The target was the thiamine-binding protein domain-containing protein of an Acidimicrobiaceae bacterium.

Target sequence: MLSRMRIEFTIEPWVEGGHPPYVVAAVSTAEASGLDIDLGPFGTGVEGPADELYRLVPSVLEAAMTAGAERVSLQISWVPDR

Starting antibody Fv, with heavy (HC) and light (LC) chains each numbered sequentially: VH: EVKLEESGGGLVQPGGSMKLSCVASGFDFDHRRMNWVRQSPEKGLDWVAEIKYRSQNYVTHYAESVKGRFTISRDDSKNSVYLQMNNLRPEDTGIYYCTPSRNGILYWGQGTLVTVSA VL: DVVMTQTPLSLPVSLGDQASISCRSSQSVNPELLLLRFHWFLQKPGQSPKLLIYKASNRASGVPERFSGSGSGTDFTLKISRVEAEDLGVYFCSQSLQYPFTFGGGTKLEIK

Co-folded model of the target and the binder:
């Protein structure tokens, strides 16, 4: 089944030891989806059905940029079946 | 209905080994992180280990007190998670729960008792 | 490690009383993110813990409206508006924002 994707986003400027408002906005938007959110020190991963992720990506980007992010880097990949 | 059935506990001497098993059903096991959490009267609830699922490369995390001695693993074809415990110490005594998680621990099994005593 | 400190350790009440349980985190990486990974569990006598409140303020399925959670930053509160006998047991707070995941020491709710 080729219906699952993983996205990873990194939001700049990065701040050690804290999460600036634009990171909080992006993560909170992703959290509202109910998908599995992998909060890491260097980025945030989200995995789920492709149709849900296609809807989520624009919302995360808009939330981050509106809250003051200078750059969002995003990787999207298919999650291989077994 | 979520079901979690832990097994494999019992009495073991210090320095011994034991393997716990947990069989899960009633939820999407293939897309849940799995944990072991233990409970004792002296330490309360004490998170032991986490294993992520296939698309997260089965990445593992361990509490410092068990790192190097315990190994968490999973077999998705059997909806099972395991905890191999080596070089057991008296402070490892407790009830061990299998706990699925997604953005936090969601469900707890009934637990299996591990007693490490000379 | 993040230490979760619950107060009180024992909370004797009469049926129908309001109960309030506090949990404080020893550190916060970000107050807004901690609440997304802050949960309450109830362990009734002879049972395993069960999810009660998730993400600080959301009741798990089947949890009565008399339970409410609140808090921000490092300080969180669980309230029971009218205690019933089925509410007795040990309440635990938890955080799963930062490894290792940690739990509060528990608050035993018991009848006077």
């Amino acid at each position: 089944m080729l219906s699952r994707m993983r996205i990873e986003f990194t939001i700049e400027p990065w701040v050690e030891g804290g999460h600036p408002p634009y990171v909080v906005a992006a993560v909170s938007t992703a959290e509202a989806s109910g998908l599995d959110i992998d909060l890491g020190p260097f980025g945030t991963g989200v995995e789920g059905p492709a149709d849900e992720l296609y809807r989520l990506v624009p919302s995360v980007l808009e939330a981050a940029m509106t809250a003051g992010a200078e750059r969002v880097s995003l990787q999207i990949s298919w999650v291989p079946d077994r | 209905e979520v079901k979690l059935e832990e097994s494999g506990g019992g009495l073991v001497q210090p320095g011994g080994s034991m393997k716990l098993s947990c069989v899960a059903s009633g939820f999407d096991f293939d897309h849940r992180r799995m944990n072991w959490v233990r409970q004792s009267p002296e330490k309360g609830l004490d998170w032991v280990a986490e294993i992520k699922y296939r698309s997260q490369n089965y990445v593992t995390h361990y509490a410092e007190s068990v790192k190097g001695r315990f190994t968490i693993s999973r077999d998705d074809s059997k909806n099972s998670v395991y905890l191999q415990m080596n070089n057991l110490r008296p402070e490892d005594t407790g009830i061990y729960y299998c706990t699925p998680s997604r953005n936090g621990i969601l469900y707890w099994g009934q637990g299996t008792l591990v007693t490490v005593s000379a | 490690d993040v230490v979760m400190t619950q107060t009180p350790l024992s909370l004797p009440v009469s049926l129908g009383d309001q109960a309030s349980i506090s949990c404080r985190s020893s550190q916060s990486v970000n107050p807004e993110l901690l609440l997304l990974r802050f949960h309450w569990f109830l362990q009734k006598p002879g049972q395993s813990p069960k999810l009660l409140i998730y993400k600080a303020s959301n009741r798990a399925s089947g949890v009565p409206e008399r339970f409410s959670g609140s808090g921000s930053g490092t300080d969180f509160t669980l309230k029971i508006s009218r205690v019933e006998a089925e509410d007795l047991g040990v309440y635990f707070c938890s955080q799963s924002l930062q490894y290792p995941f940690t739990f509060g020491g528990g608050t035993k709710l018991e009848i006077k």

All structures and binding outcomes here were computed, and none was measured experimentally.

When LC L36F was introduced, the predicted verdict was improvement, and the change was kept. In CDR-L1, leucine had touched only Glu31 of the target helix, whereas phenylalanine also reached Val27 and Ser28. The broader ring probably covered the helix better. Elsewhere, HC Arg33 gained a salt bridge to target Asp38.

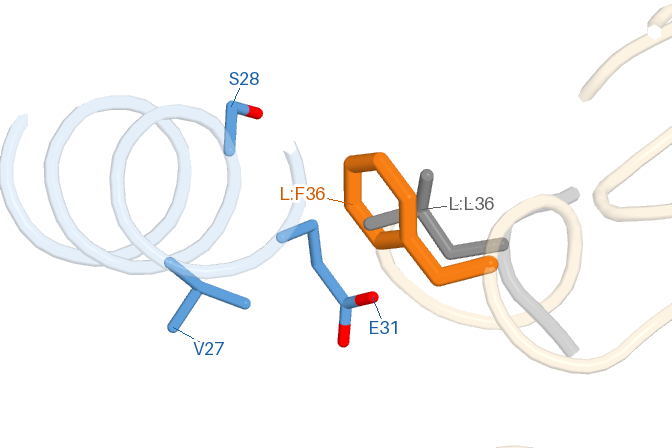
LC L36F beside target Val27, Ser28 and Glu31, with the old side chain gray, the new one orange and the target blue. Each close-up shows one of several predicted models, with close polar atoms joined by dashes; the description keeps to bonds found in a majority of the models.

With LC E32Y and R37A introduced into this best design so far, predicted affinity fell sharply, and both were discarded. LC Glu32 had rested on target Val24. LC Arg37 had tied helix to strand, pairing with target Glu31, hydrogen-bonding to the Ile37 backbone and lying against Leu39. Alanine lacks that reach and charge, although no reliable pose emerged to confirm the cause.

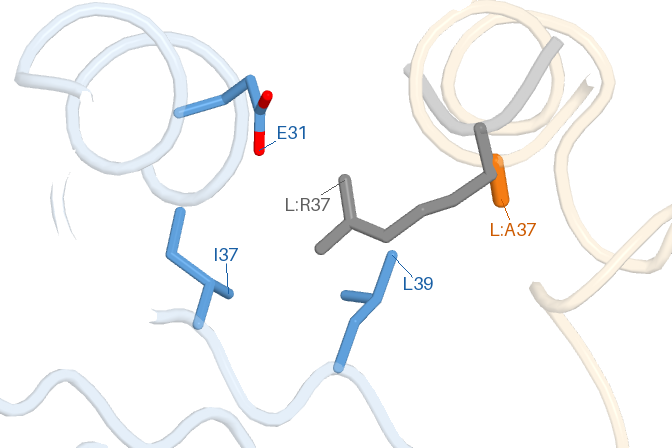
LC R37A with target Glu31, Ile37 and Leu39.

As for HC H31G, the binder was predicted to hold the target more loosely than the best design so far. The CDR-H1 histidine had packed against and hydrogen-bonded to target Arg4, while glycine merely grazed Asp36. Losing the side chain probably loosened this edge, where HC Gln56 also lost its bond to Asp36.

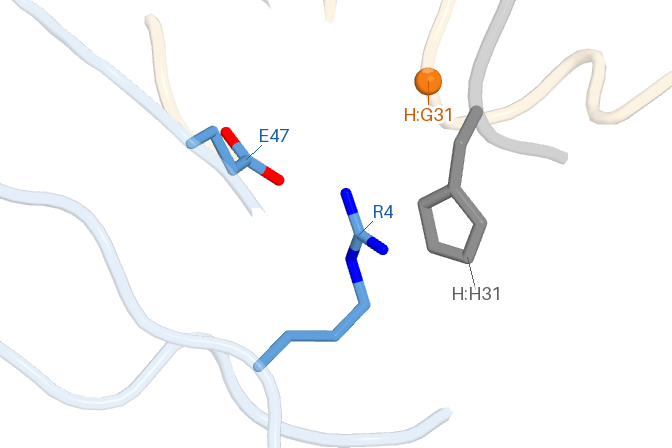
HC H31G with target Arg4 and Glu47.

When HC R102T, LC N30D and LC R37I were combined, the computed verdict was severe impairment. HC Arg102 had lain against target Asp36, close to the like-charged Arg4, and LC Asn30 against target His19. The complex could not be placed with confidence, but the renewed loss of the LC Arg37 salt bridge was a plausible contributor.

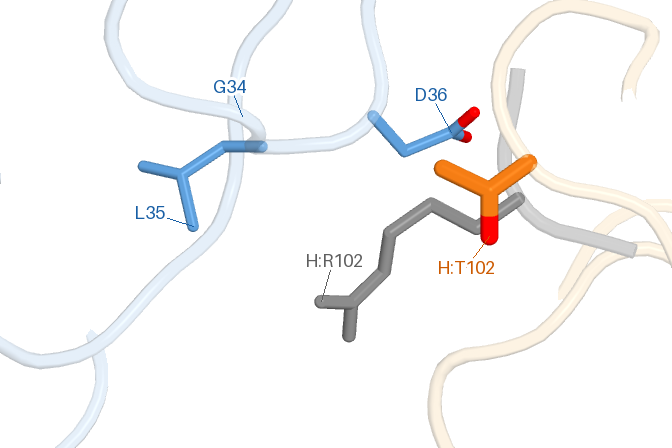
HC R102T with target Gly34, Leu35 and Asp36.

With HC S101I introduced, modelled affinity fell. Neither side chain at this CDR-H3 position touched the target consistently, yet HC Tyr53 and Gln56 lost their hydrogen bonds to target Asp36, suggesting an indirect effect.

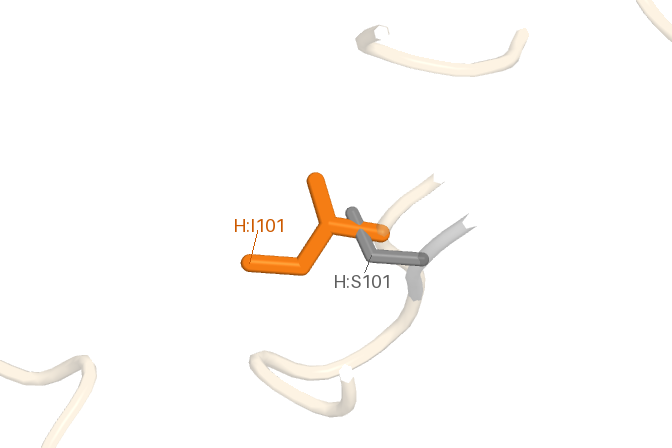
HC S101I, with no target residue near enough to draw.

Given HC H31D, HC R33M and LC N30H, the binder was predicted to bind far more loosely. LC His30 hydrogen-bonded to the backbone of target His19 and added contact with Val24. However, HC Asp31 abandoned target Arg4, and the neutral HC Met33 gave up salt bridges to Asp36 and Asp38. The losses along this acidic strand probably outweighed the gain.

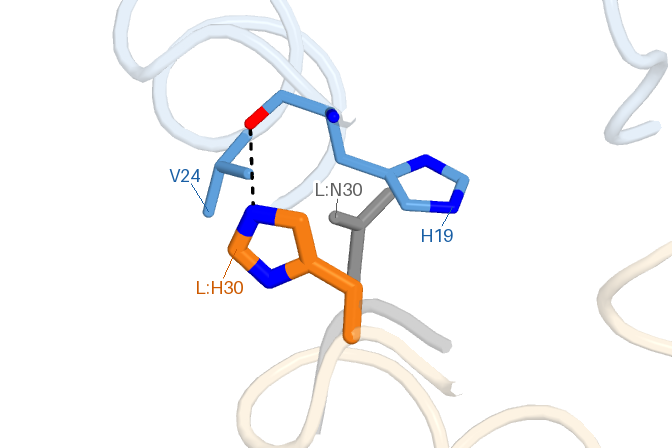
LC N30H with target His19 and Val24, the old binder overlaid on the new pose.

When HC Y53S and LC L33F were made together, the predicted verdict was essentially no change, and neither was kept. Serine in CDR-H2 lost the tyrosine's contacts with target Asp36 and Glu47, while LC Phe33 added target Val24 to the leucine's His19 and Val27. Broader helix packing may have offset weaker strand contact.

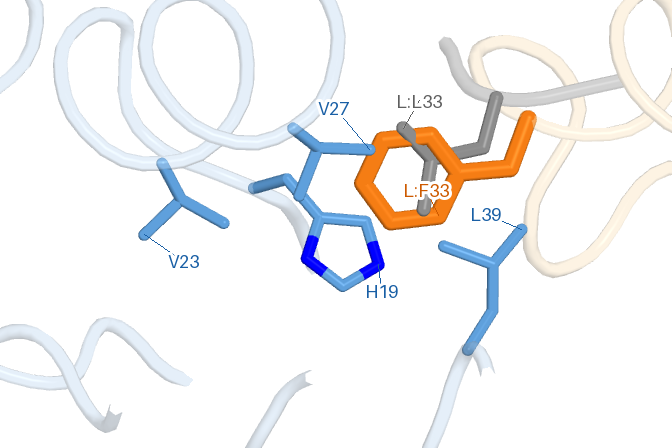
LC L33F with target His19, Val23, Val27 and Leu39.

With HC R33W and Q56K introduced, computed affinity fell. HC Lys56 exchanged a hydrogen bond to target Asp36 for salt bridges to Asp38 and Glu47, but approached the positive Arg6. Tryptophan only brushed the aspartates that HC Arg33 had paired with, and HC Lys52 lost its bridge to Asp38. The new ion pairs apparently did not compensate.

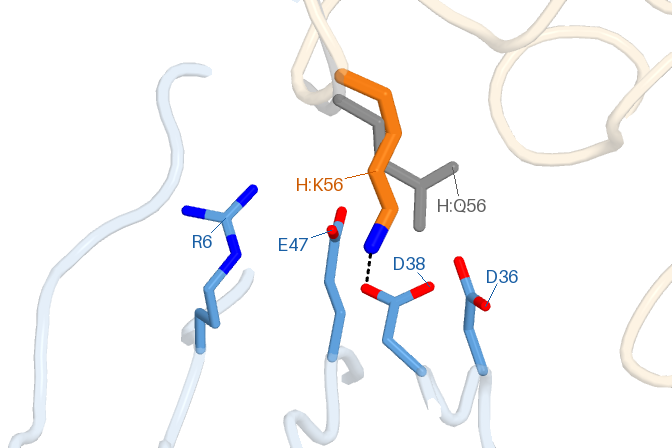
HC Q56K with target Arg6, Asp36, Asp38 and Glu47.

In the case of LC F36S and R37H, binding was predicted to be much looser. No dependable pose was obtained. Serine was presumably too small to cover target Val27, Ser28 and Glu31, and histidine too short and weakly charged to replace the arginine's salt bridge.

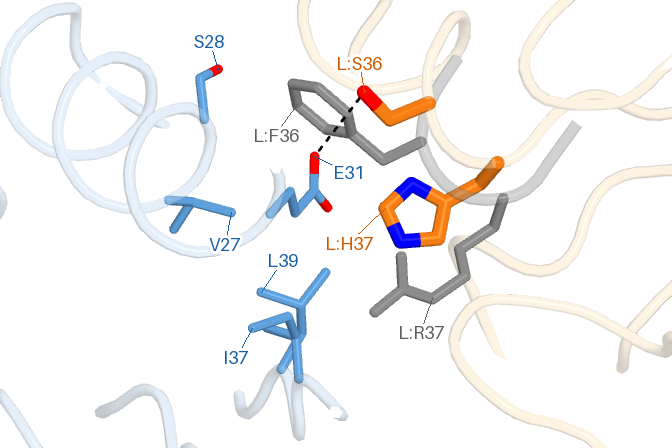
LC F36S and R37H with target Val27, Ser28, Glu31, Ile37 and Leu39.

When HC R102K and LC S96M were introduced, the modelled verdict was improvement, and both entered the best design so far. HC Lys102 retained contact with target Asp36, added Leu35 and a hydrogen bond to the Gly34 backbone, and escaped the arginine's proximity to Arg4. In CDR-L3, neither serine nor methionine made steady contact, though neighboring LC Leu97 now met target Leu39. Either change could have been responsible.

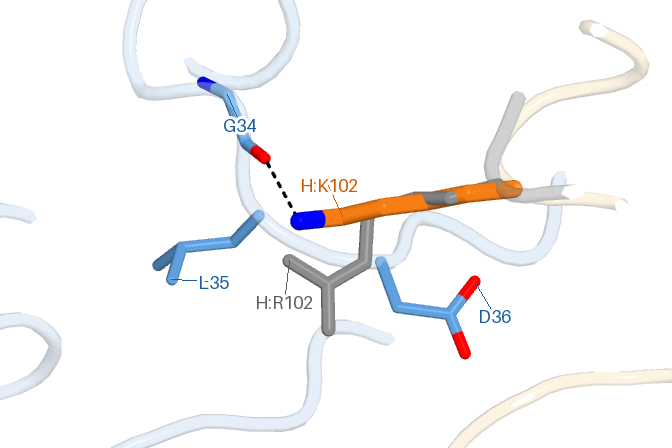
HC R102K with target Gly34, Leu35 and Asp36.

With HC R33K, K102A and N103F introduced, predicted affinity dropped steeply, leaving no trustworthy pose. HC Arg33 had paired with target Asp36, and HC Lys102 and Asn103 had hydrogen-bonded to the backbone of target Gly34, Leu35 and Ile37. Alanine and phenylalanine side chains cannot supply such bonds, which may explain the decline.

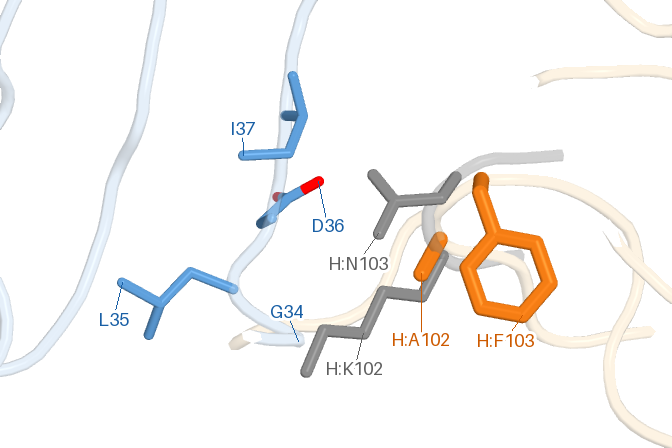
HC K102A and N103F with target Gly34, Leu35, Asp36 and Ile37.

As for HC S101I, now tried on the updated design, the binder was predicted to bind far more loosely. Again neither residue steadily touched the target, and the contacts offered no explanation.

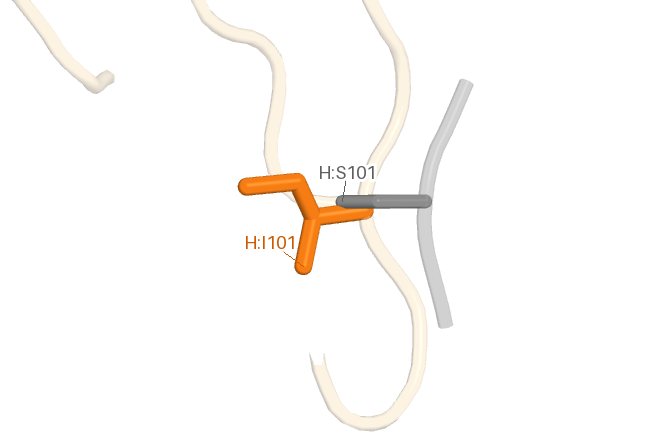
HC S101I, with no target residue within drawing range.

When HC K102P was introduced, the computed verdict was severe impairment. Proline lost the lysine's contacts with target Gly34, Leu35 and Asp36, and adjacent HC Asn103 lost its bond to the Ile37 backbone. The rigid ring, which donates no hydrogen bond, probably also distorted CDR-H3.

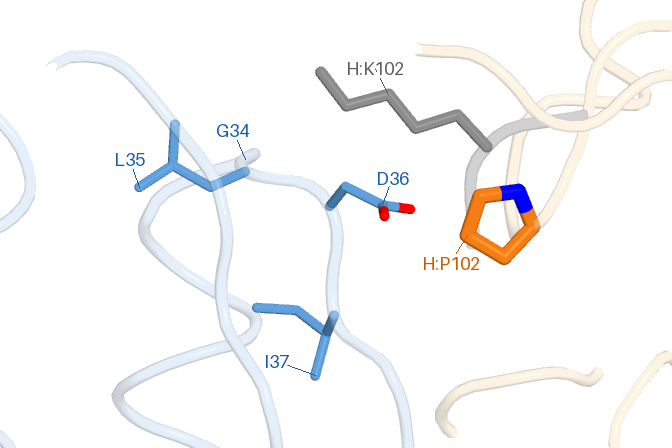
HC K102P with target Gly34, Leu35, Asp36 and Ile37.

With HC F29A, K52I and S101I introduced, predicted affinity rose, and all three were carried forward. HC Lys52 had by then only skimmed target Asp38, whereas isoleucine settled against Pro41, a suitably nonpolar loop residue. HC positions 29 and 101 made no steady contact before or after. The pose shifted, moving HC His31 from target Arg4 to Arg6, while HC Arg32 bridged to Asp36 and Glu47 and HC Arg33 released Asp36. S101I, twice unfavorable alone, was thus accommodated in this combination, although no single change could be credited.

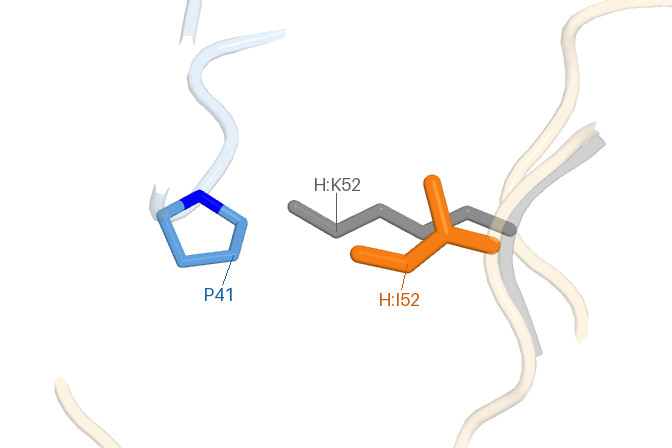
HC K52I with target Pro41, the old binder overlaid on the new pose.

Given HC R33N, HC Q56H and LC R37D, the binder was predicted to bind much more loosely than this new best design so far. HC Asn33 lost the arginine's salt bridge to target Asp38 and its bond to the Leu39 backbone. LC Asp37 forfeited the bridge to target Glu31 and the bond to Ile37. HC His56 traded a hydrogen bond to target Glu8 for packing against Glu8 and Phe42, and the pose moved. Removing two cations from an acidic surface was the likeliest cause.

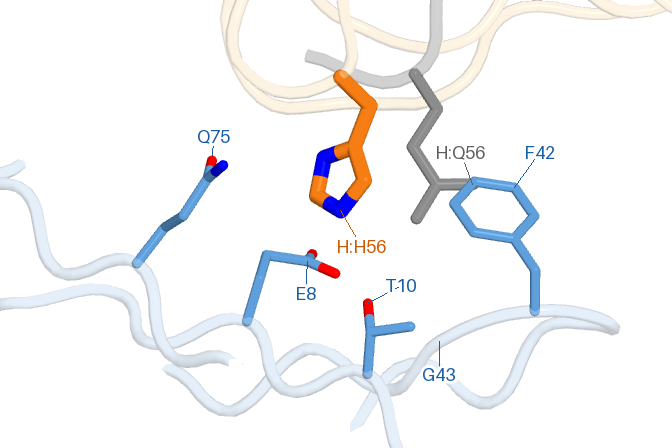
HC Q56H with target Glu8, Thr10, Phe42, Gly43 and Gln75.

When HC Y53N, HC G104N and LC F36Y were combined, the modelled verdict was marked impairment. HC Tyr53 had packed against and hydrogen-bonded to target Arg6 and Asp38, but the shorter asparagine scarcely reached Arg6 and Glu8. LC Tyr36 kept contact with target Glu31. Where glycine had grazed target Ile37, HC Asn104 bonded to the Ile37 and Leu39 backbone, but LC Arg37 lost its own bond to Ile37, perhaps through competition.

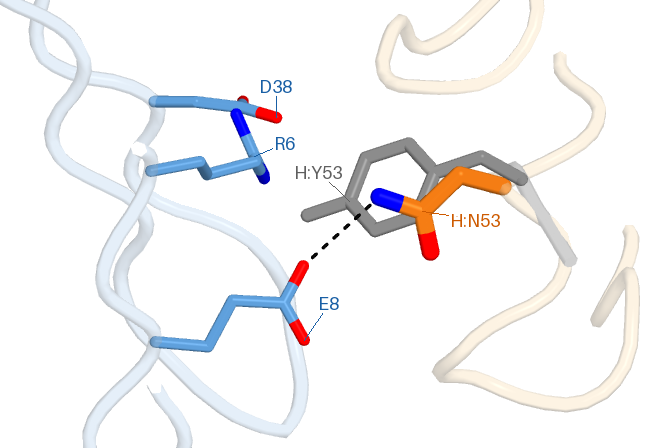
HC Y53N with target Arg6, Glu8 and Asp38.

With HC N103S, LC N30D and LC F36L introduced, computed affinity fell sharply. HC Ser103 bonded to target Asp36 but lost the asparagine's bond to the Ile37 backbone, as did LC Arg37. LC Asp30 touched target Val24 instead of bonding to the His19 backbone, and LC Leu36 still met Glu31. The loss of hydrogen bonds to the target backbone probably mattered.

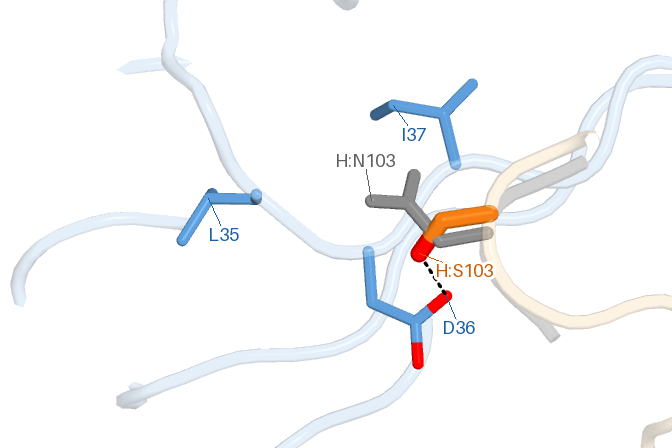
HC N103S with target Leu35, Asp36 and Ile37.

In the case of LC L33A, F36Y and K55R, binding was predicted to be far looser, and no convincing pose was found. LC Leu33 had covered target His19, Val24 and Val27, while LC Phe36 packed against Glu31 and Lys55, in CDR-L2, paired with it. Alanine may have left the nonpolar patch uncovered, though the other changes could also have contributed.

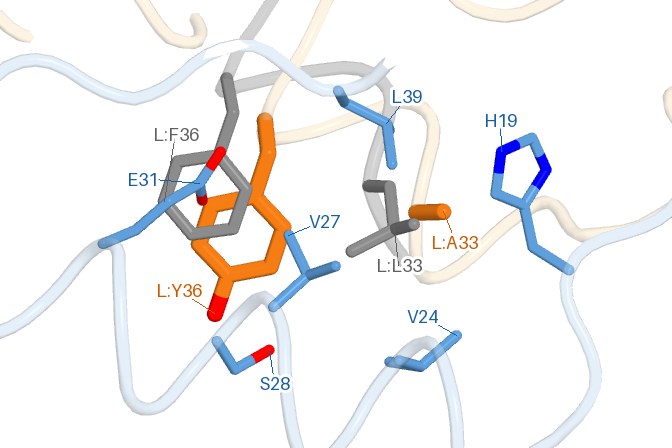
LC L33A and F36Y with target His19, Val24, Val27, Ser28, Glu31 and Leu39.

The best design overall carried HC F29A, K52I, S101I and R102K with LC L36F and S96M. It was predicted to bind far better than the starting antibody, through a confidently modelled interface.

Final sequence: VH: EVKLEESGGGLVQPGGSMKLSCVASGFDADHRRMNWVRQSPEKGLDWVAEIIYRSQNYVTHYAESVKGRFTISRDDSKNSVYLQMNNLRPEDTGIYYCTPIKNGILYWGQGTLVTVSA VL: DVVMTQTPLSLPVSLGDQASISCRSSQSVNPELLLFRFHWFLQKPGQSPKLLIYKASNRASGVPERFSGSGSGTDFTLKISRVEAEDLGVYFCSQMLQYPFTFGGGTKLEIK

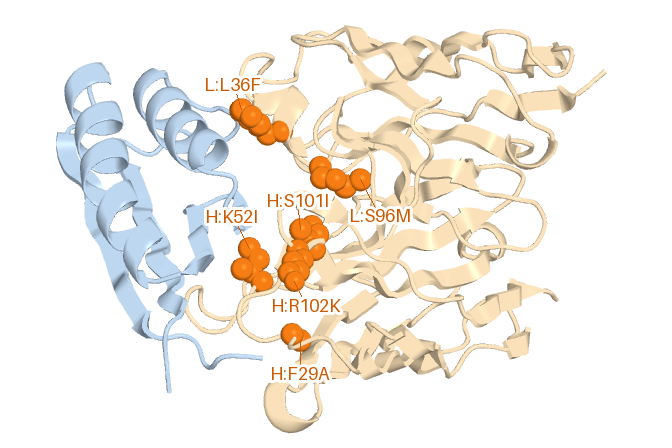
The final complex, with the target pale blue, the binder pale orange and the changed side chains as orange spheres.

The predictions favored long cationic side chains facing the target's acids: HC Arg32 at Asp36 and Glu47, HC Arg33 at Asp38, and LC Arg37 and Lys55 at Glu31. They also favored hydrogen-bond donors for the target backbone, with HC Asn103 and LC Arg37 at Ile37 and LC Asn30 at His19. In the final pose, HC Tyr53 spanned target Arg6 and Asp38, and the polar HC Ser55 and Gln56 met Glu8. Nonpolar packing came from LC Leu33 and Phe36 on the target helix and HC Ile52 on Pro41.

Every design replacing HC Arg33, HC Asn103 or LC Arg37 fared worse in the predictions, although always alongside other changes. Tested alone, glycine at HC 31 (in the earlier pose), proline at HC 102 and isoleucine at HC 101 were disfavored. Overall, the predictions favored preserving the salt bridges and backbone hydrogen bonds while extending nonpolar contact around them.